# Swapping residues on an antibody against a Halomonas antitoxin

Our starting design was an antibody Fv, a paired heavy and light variable domain. It sat against a largely helical patch of a putative toxin-antitoxin system antitoxin component from Halomonas, a member of the TIGR02293 family. Every structure and every effect on binding here was computed, and none was measured.

The target: MSHNTHDRILAVVNLAADVFEDREVAISWMNRPNAALEGHTPSALCDTELGERQVRQVLHALEWGGVV

The starting design: VH: QVQLVESGGVVVQPGGSLRLSCAASGFTFSSYHMHWVRQAPGKGLEWVSLINGSGSEIHYSDSVKGRFTISRDNSKNSLYLQMNSLRTEDTALYYCAKLVRVIREERPEDAWGQGTLVTVSS VL: QSVLTQPPSASGTPGQRVTISCSGSSANIGSNGVNWYQHLPGTAPKLLIYSNNKRPSGVPDRFSGSKSGTSASLAISGLQSEDEADYYCAAWDGGPIYVFGGGTKLTVL

Co-folded model of the target and the binder:
């Protein structure tokens, strides 16, 4: 795992912990396939800056009451 | 179990400042979005502000933006509202609240304090 | 006025069914779950309904909620004198803004 990928994953986990209000739930979510991400896991998408942005967009939609 | 206790509400004059506090217990305070909600005499509930668990997101209603500042100290399990440039229309009972979030598995619990009364009058 | 529109008052007699409407937009009710609160004078607000139609533990099943498009409704069947209270709908509004309806004062005659 590259230094940049590790930093992206950590930052997104911290955001997800804020969103889910539970760090354990956030980590679980990061590692499950996600229909809003075309079946990719959020952690796998964090290999790239574009993938990280996509994950952050899904988290933002979830945070404000968007149920999918 | 879950408790929220507001304090600091007093009578102040227009143009004055006041800081409200909310002491939290019975849950992992640092994980949760926290809110201020107010009710003016004879009026409905009005959402005032929120802050997320880490303090990285803060939002205000238009009616208080630029005058009020929400903050938290997770080491003290405390939520704050700094109110500046107070107006008579800010007179209200101010509630500290943890509002339900449907994306959380399982626990559809709100928590509200009993409120602290702010009166802005000359 | 309020982003979410409720009638300012409603009334009924004991045993009747009363409904309280809440009208919003695609940005709030149309996209997000609707919550309902009961507010008895001198107490903190109490969550009655979340996610449109779900009841928290301890809320009697005579309280029910529904949503259609950008509108929501709270129904109270078997009306009782202790149901006399203010009722508010609430929802997230297109982002990090939470909004309440203007409130409905329910009188039990």
């Amino acid at each position: 795992m590259s230094h940049n990928t590790h930093d992206r994953i950590l930052a997104v986990v911290n955001l997800a912990a804020d969103v889910f209000e539970d760090r354990e739930v956030a980590i679980s979510w990061m590692n499950r396939p996600n229909a809003a991400l075309e079946g990719h896991t959020p952690s796998a998408l964090c290999d790239t800056e574009l993938g990280e942005r996509q994950v952050r967009q899904v988290l933002h939609a979830l945070e404000w009451g968007g149920v999918v | 179990q879950v408790q929220l206790v507001e304090s600091g509400g007093v009578v102040v004059q227009p143009g004055g400042s006041l800081r409200l506090s909310c002491a939290a217990s019975g849950f992992t305070f640092s994980s949760y979005h926290m809110h201020w909600v107010r009710q003016a005499p004879g009026k409905g509930l009005e959402w005032v502000s929120l802050i997320n668990g880490s303090g990285s997101e803060i939002h205000y209603s238009d009616s208080v933006k630029g005058r009020f500042t929400i903050s938290r100290d997770n080491s003290k399990n405390s939520l704050y509202l700094q109110m500046n440039s107070l107006r008579t229309e800010d007179t209200a009972l101010y509630y500290c609240a943890k509002l339900v979030r449907v994306i959380r598995e399982e626990r559809p619990e709100d928590a509200w304090g009993q409120g602290t009364l702010v009166t802005v009058s000359s | 006025q309020s982003v979410l529109t409720q009638p300012p008052s409603a009334s009924g007699t004991p045993g009747q069914r009363v409904t309280i409407s809440c009208s919003g937009s695609s940005a709030n009710i149309g996209s997000n779950g609707v919550n309902w609160y009961q507010h008895l004078p001198g107490t903190a607000p109490k969550l009655l309904i979340y996610s449109n139609n779900k009841r928290p533990s301890g809320v009697p099943d005579r309280f029910s909620g529904s949503k259609s498009g950008t509108s929501a409704s709270l129904a109270i069947s078997g009306l009782q004198s202790e149901d006399e209270a203010d009722y508010y709908c609430a929802a997230w509004d297109g982002g990090p803004i939470y909004v309440f309806g203007g409130g409905t004062k329910l009188t039990v005659l």

Numbering runs sequentially along each chain and follows no antibody convention.

The heavy chain did most of the touching. Heavy S54 and S56 hydrogen-bonded to target D18, heavy R101 and R104 formed salt bridges with target E21, and heavy H33 hydrogen-bonded to target E21 and E63. Heavy I103 rested on target V19, F20 and L62, while heavy L50 and H59 joined light W92 and P96 around target W64.

A script chose the swaps. Each candidate was built on the best design so far, the incumbent, and compared with it.

## Light G95A

The light G95A candidate was predicted to bind less tightly than the incumbent, and we set it aside. The glycine, in CDR-L3, had only grazed target W64, and with alanine the complex could not be placed reliably. Glycine permits backbone angles that other residues resist, so the loop may have needed that freedom.

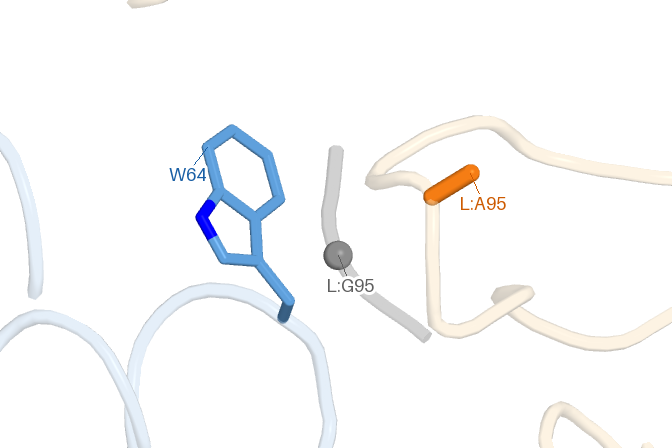
Light G95A near target W64, laid onto the earlier pose, with the old side chain gray, the new one orange and the target blue. Here and below, any dashes link polar atoms that lie close in one sampled model; the description keeps to bonds found in a majority of the models.

## Heavy S31K + S54I

Heavy S31K + S54I seemed to hurt predicted binding and was dropped. Heavy S31 in CDR-H1 had leaned on target E21, and heavy S54 in CDR-H2 had hydrogen-bonded to target D18. No dependable pose emerged. Isoleucine has no hydroxyl to offer a carboxylate, a plausible cost, but either swap could have been responsible.

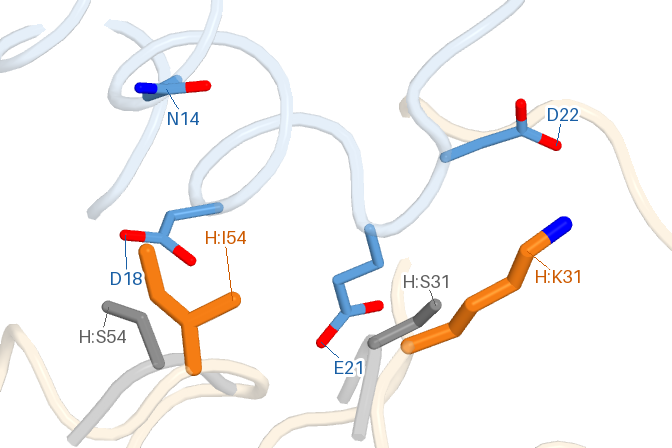
Heavy S31K + S54I on the earlier pose, with target N14, D18, E21 and D22.

## Light G95S + P96R

With light G95S + P96R, computed affinity declined, so the incumbent stayed. Both original residues had bordered target W64, the proline packing against it, and the new arrangement was uncertain. Replacing a glycine and a proline together may have reshaped the loop.

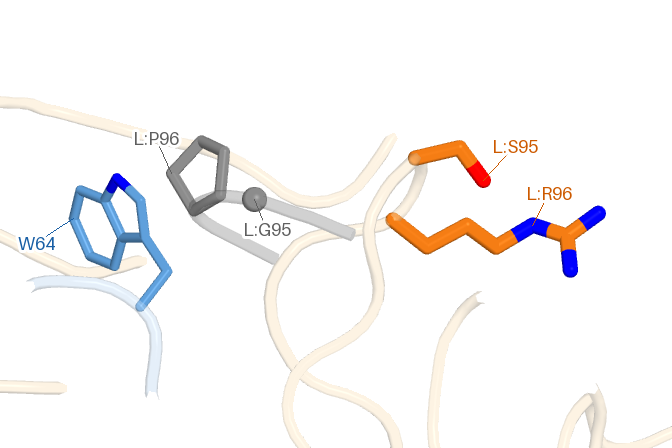
Light G95S + P96R on the earlier pose, beside target W64.

## Light P96F

The light P96F candidate was expected to bind more weakly and was discarded. Phenylalanine might seem a natural partner for target W64, yet the proline's contact gave way to an unresolved pose. Both replacements tried here were larger and freed the backbone, suggesting that proline's compact, rigid ring suited the spot.

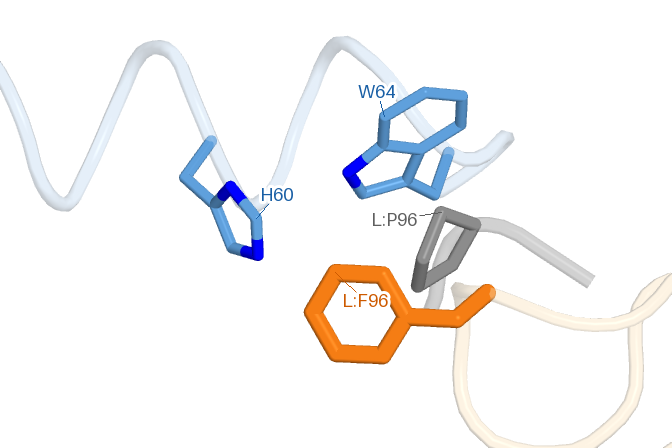
Light P96F on the earlier pose, with target H60 and W64.

## Heavy L50F + R104N

Heavy L50F + R104N appeared to weaken modelled binding, and we kept neither. Heavy L50 had lain against target W64. Heavy R104, in CDR-H3, had touched target F20 and E21, bonding to the backbone of the first and pairing with the charge of the second. Without a trustworthy pose, we could not separate possible crowding by phenylalanine from loss of the arginine.

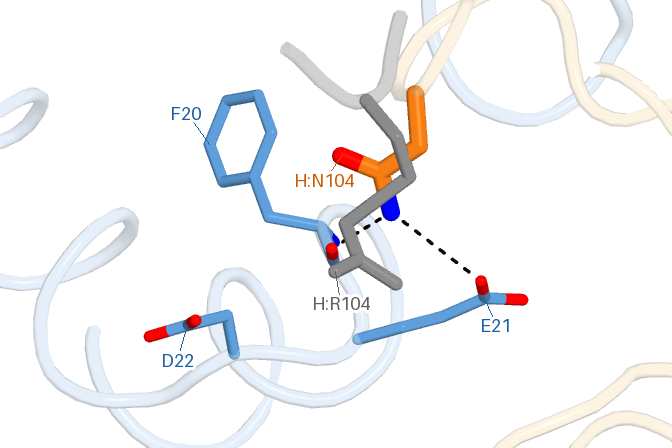
Heavy R104N with target F20, E21 and D22.

## Heavy S31H

For heavy S31H, predicted affinity fell, and the serine stayed. Its contact with target E21 had no clear successor, because the candidate did not dock convincingly. Histidine, like the earlier lysine, may have been too bulky here.

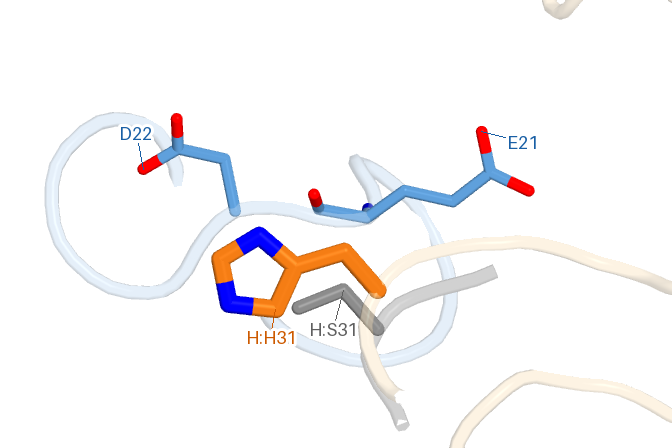
Heavy S31H on the earlier pose, near target E21 and D22.

## Heavy H59F

The heavy H59F candidate was modelled as a looser binder and was passed over. The histidine, in CDR-H2, had flanked target W64, whereas the phenylalanine version had no well-defined position. The swap kept a flat ring but removed its polar nitrogens, so being aromatic was apparently not enough.

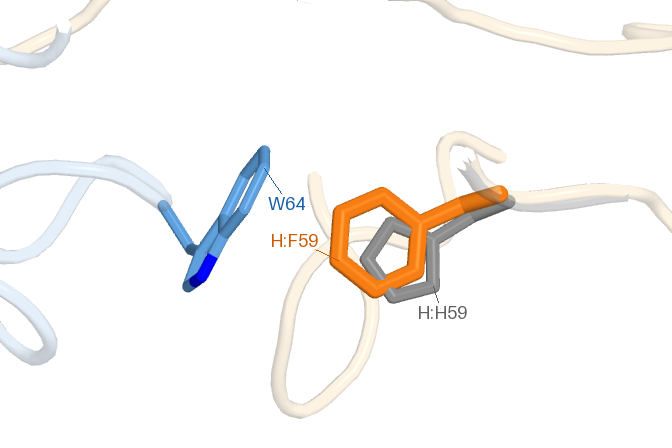
Heavy H59F on the earlier pose, beside target W64.

## Heavy G55S

Heavy G55S seemed to help predicted binding, and this candidate became the incumbent. Neither glycine nor serine kept a steady contact with the target. Elsewhere, heavy V102 began packing on target G65, and heavy R104 stopped packing on target E21. Serine may have steadied the turn between heavy S54 and S56, but the contacts did not explain the gain.

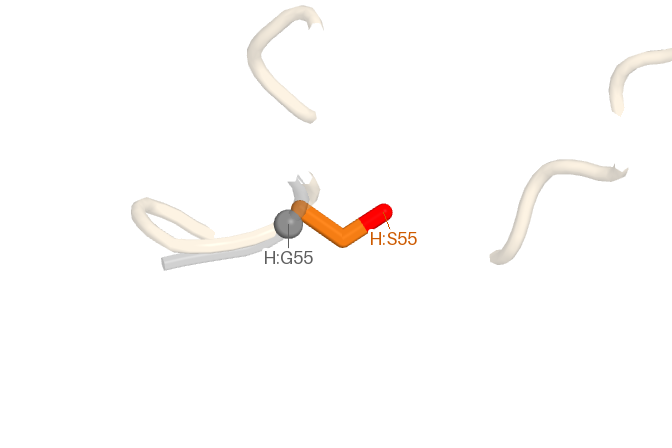
Heavy G55S, with no target residue near enough to draw.

## Light G95R

Light G95R brought a steep decline in computed affinity and was rejected. The glycine's faint touch on target W64 was replaced by no credible pose. Every candidate that put a side chain here had lost, consistent with a need for flexibility or simply for room.

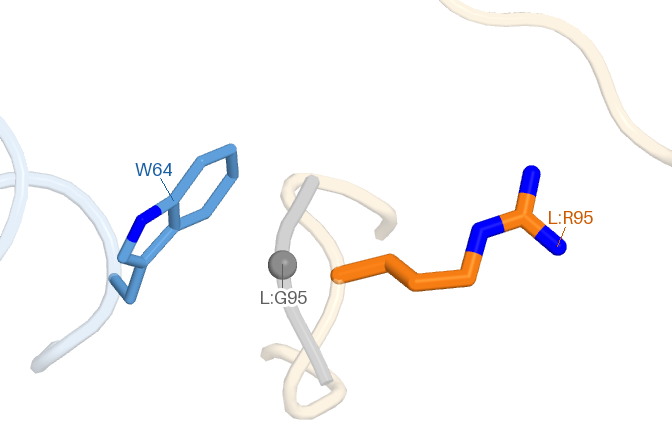
Light G95R beside target W64.

## Heavy V100A

The heavy V100A candidate was predicted to hold the target less tightly, so the valine stayed. Neither residue made a lasting target contact from this CDR-H3 position. Heavy R104 gained a salt bridge with target D22, while heavy V102 lost target G65. The effect was presumably indirect, and the added salt bridge did not make a better design.

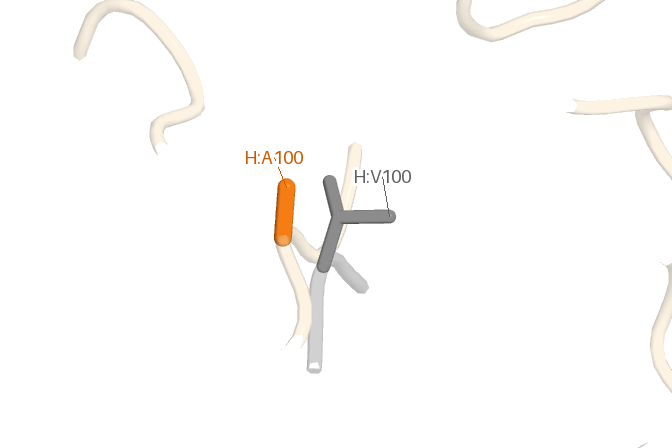
Heavy V100A, with no target residue in drawing range.

## Heavy H33P + N52H

Heavy H33P + N52H appeared to strengthen modelled binding, and both swaps were carried forward. The pose shifted. Heavy H33 had hydrogen-bonded to target E21 and E63, whereas proline packed on target W64. Heavy N52 had scarcely reached target D18 and E63, but histidine pressed against both, touched target L15 and hydrogen-bonded to target E63.

Around them, heavy S56 settled on target N14 and L15. Heavy E57 also met target L15, leaving target W64 and the like charge of target E63. Heavy Y32 lost target E21. Closer packing and relief from repulsion may have outweighed the lost bonds, though neither swap could claim the credit alone.

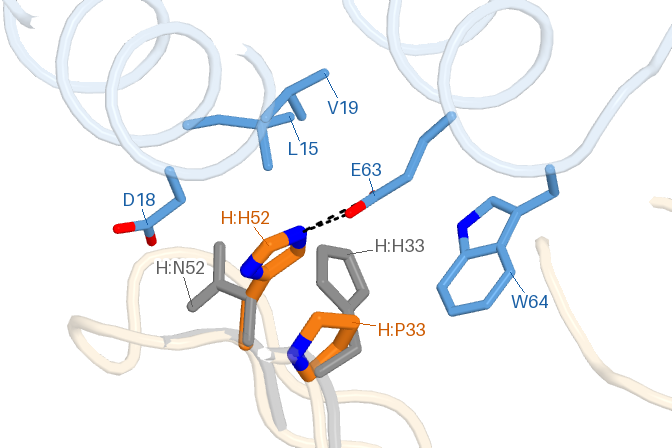
Heavy H33P + N52H, with the old binder laid onto the new pose, and target L15, D18, V19, E63 and W64.

## Heavy G53R + V100G

With heavy G53R + V100G, expected affinity dropped sharply, and the incumbent held. Heavy G53 had just brushed target D18, and heavy V100 had just brushed target W64. The candidate found no reliable placement. Arginine may have lacked room despite the acids nearby, or glycine may have loosened CDR-H3.

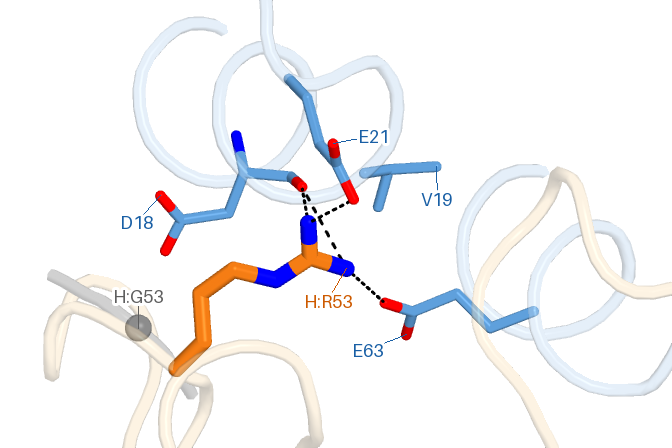
Heavy G53R with target D18, V19, E21 and E63.

## Heavy V100A + R101K

The heavy V100A + R101K candidate was predicted to bind more tightly and took over as incumbent. Alanine, like valine, only skimmed target W64. Lysine kept the arginine's salt bridge to target E21 and its packing on target E63 and W64, but gave up the salt bridge to target E63. Heavy H35 gained target W64, and light P96 lost target H60.

Slimmer side chains may have let the tryptophan settle differently. Heavy V100A had lost by itself, but in an earlier pose, so we could not assign this gain to lysine alone.

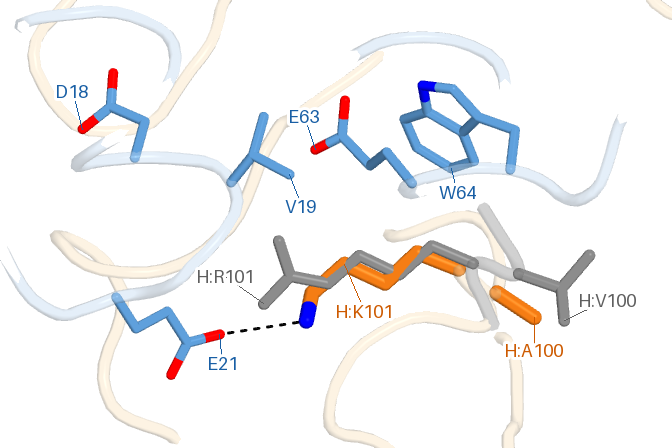
Heavy V100A + R101K with target D18, V19, E21, E63 and W64.

## Heavy L99V + I103F

Heavy L99V + I103F seemed to hurt predicted binding badly and was abandoned. Heavy L99 had been marginal to target W64. Heavy I103, however, had nestled against target V19, F20, L62 and E63, with a main-chain hydrogen bond to the last. No convincing pose remained. A rigid ring may have overfilled that largely hydrophobic patch, although the valine could also have contributed.

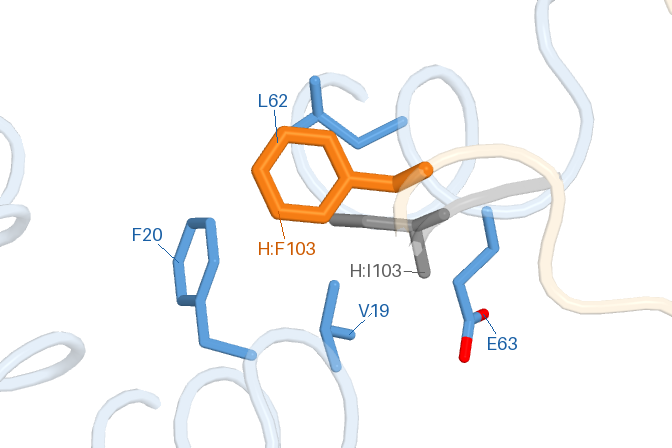
Heavy I103F with target V19, F20, L62 and E63.

## Heavy E57K + K101R

Heavy E57K + K101R produced a large fall in modelled affinity, and neither was retained. By now, heavy E57 lay on target L15 and formed a salt bridge with target R56, while heavy K101 paired with target E21. The candidate's placement was uncertain. Arginine had been accommodated at heavy 101 before, so setting a positive charge near target R56 was the likelier culprit, though it was not tested alone.

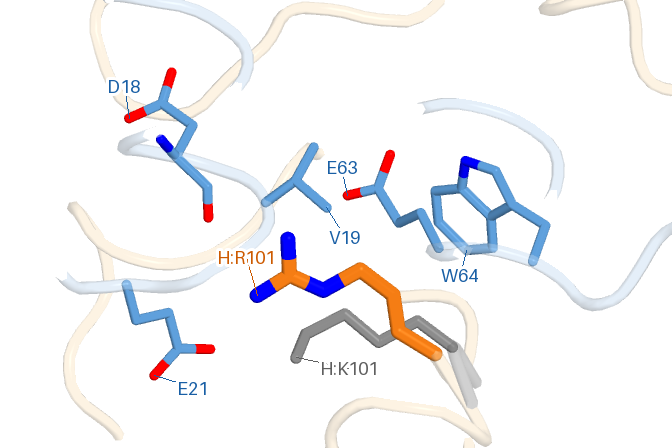
Heavy K101R on the earlier pose, with target D18, V19, E21, E63 and W64.

## Heavy R104N

The heavy R104N candidate was expected to bind more tightly and became the incumbent. Asparagine kept the hydrogen bond to the backbone of target F20 and shed the arginine's packing on target F20 and E21. The arginine no longer had its original salt bridge, so a short amide may have done the remaining job more economically. The same swap had lost earlier, but alongside heavy L50F and in a different pose.

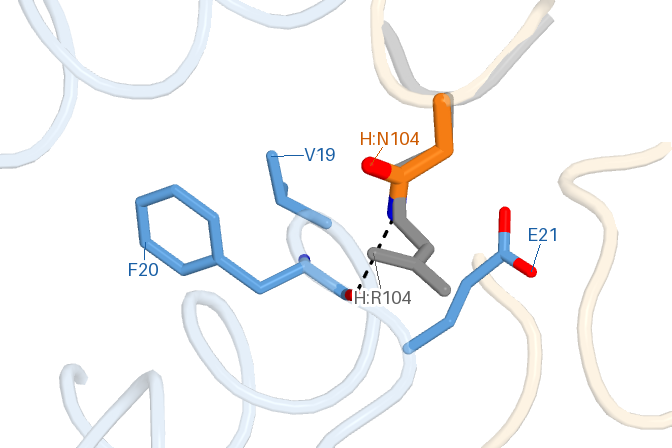
Heavy R104N with target V19, F20 and E21.

## The final design

That candidate was the best overall, with far better predicted binding than the start and a confidently modelled interface. It carried heavy H33P + N52H + G55S + V100A + R101K + R104N, with the light chain unchanged.

Its sequence: VH: QVQLVESGGVVVQPGGSLRLSCAASGFTFSSYPMHWVRQAPGKGLEWVSLIHGSSSEIHYSDSVKGRFTISRDNSKNSLYLQMNSLRTEDTALYYCAKLAKVINEERPEDAWGQGTLVTVSS VL: QSVLTQPPSASGTPGQRVTISCSGSSANIGSNGVNWYQHLPGTAPKLLIYSNNKRPSGVPDRFSGSKSGTSASLAISGLQSEDEADYYCAAWDGGPIYVFGGGTKLTVL

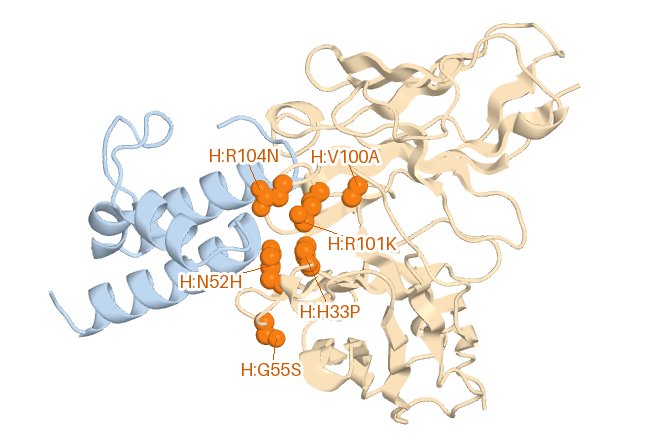
The final complex, target pale blue and binder pale orange, with side chains that differ from the start as orange spheres.

## What this target wanted

The predictions favored a close fit around target W64, supplied by heavy P33, H35, K101 and V102 and light W92. On target V19, F20 and L62, they favored the branched aliphatic heavy I103. Main-chain hydrogen bonds tied heavy V102 and I103 to target E63, light G33 to target G65, and light S31 to target V67.

The preferred polar partners were small hydroxyls at heavy 54 and 56 for target D18, histidine at heavy 52 for target E63, and a short amide at heavy 104 for the backbone of target F20. The favored design set a positive charge at heavy 101 against target E21 and a negative one at heavy 57 against target R56. Away from the contacts, serine was preferred to glycine at heavy 55.

The predictions argued against replacing light G95 or P96, enlarging heavy S31, or putting phenylalanine at heavy 59. On the weaker evidence of paired swaps, they also disfavored added bulk at heavy 50, 53, 54 and 103, and charge reversal at heavy 57. Although the patch was acidic, they did not reward simply adding positive charge.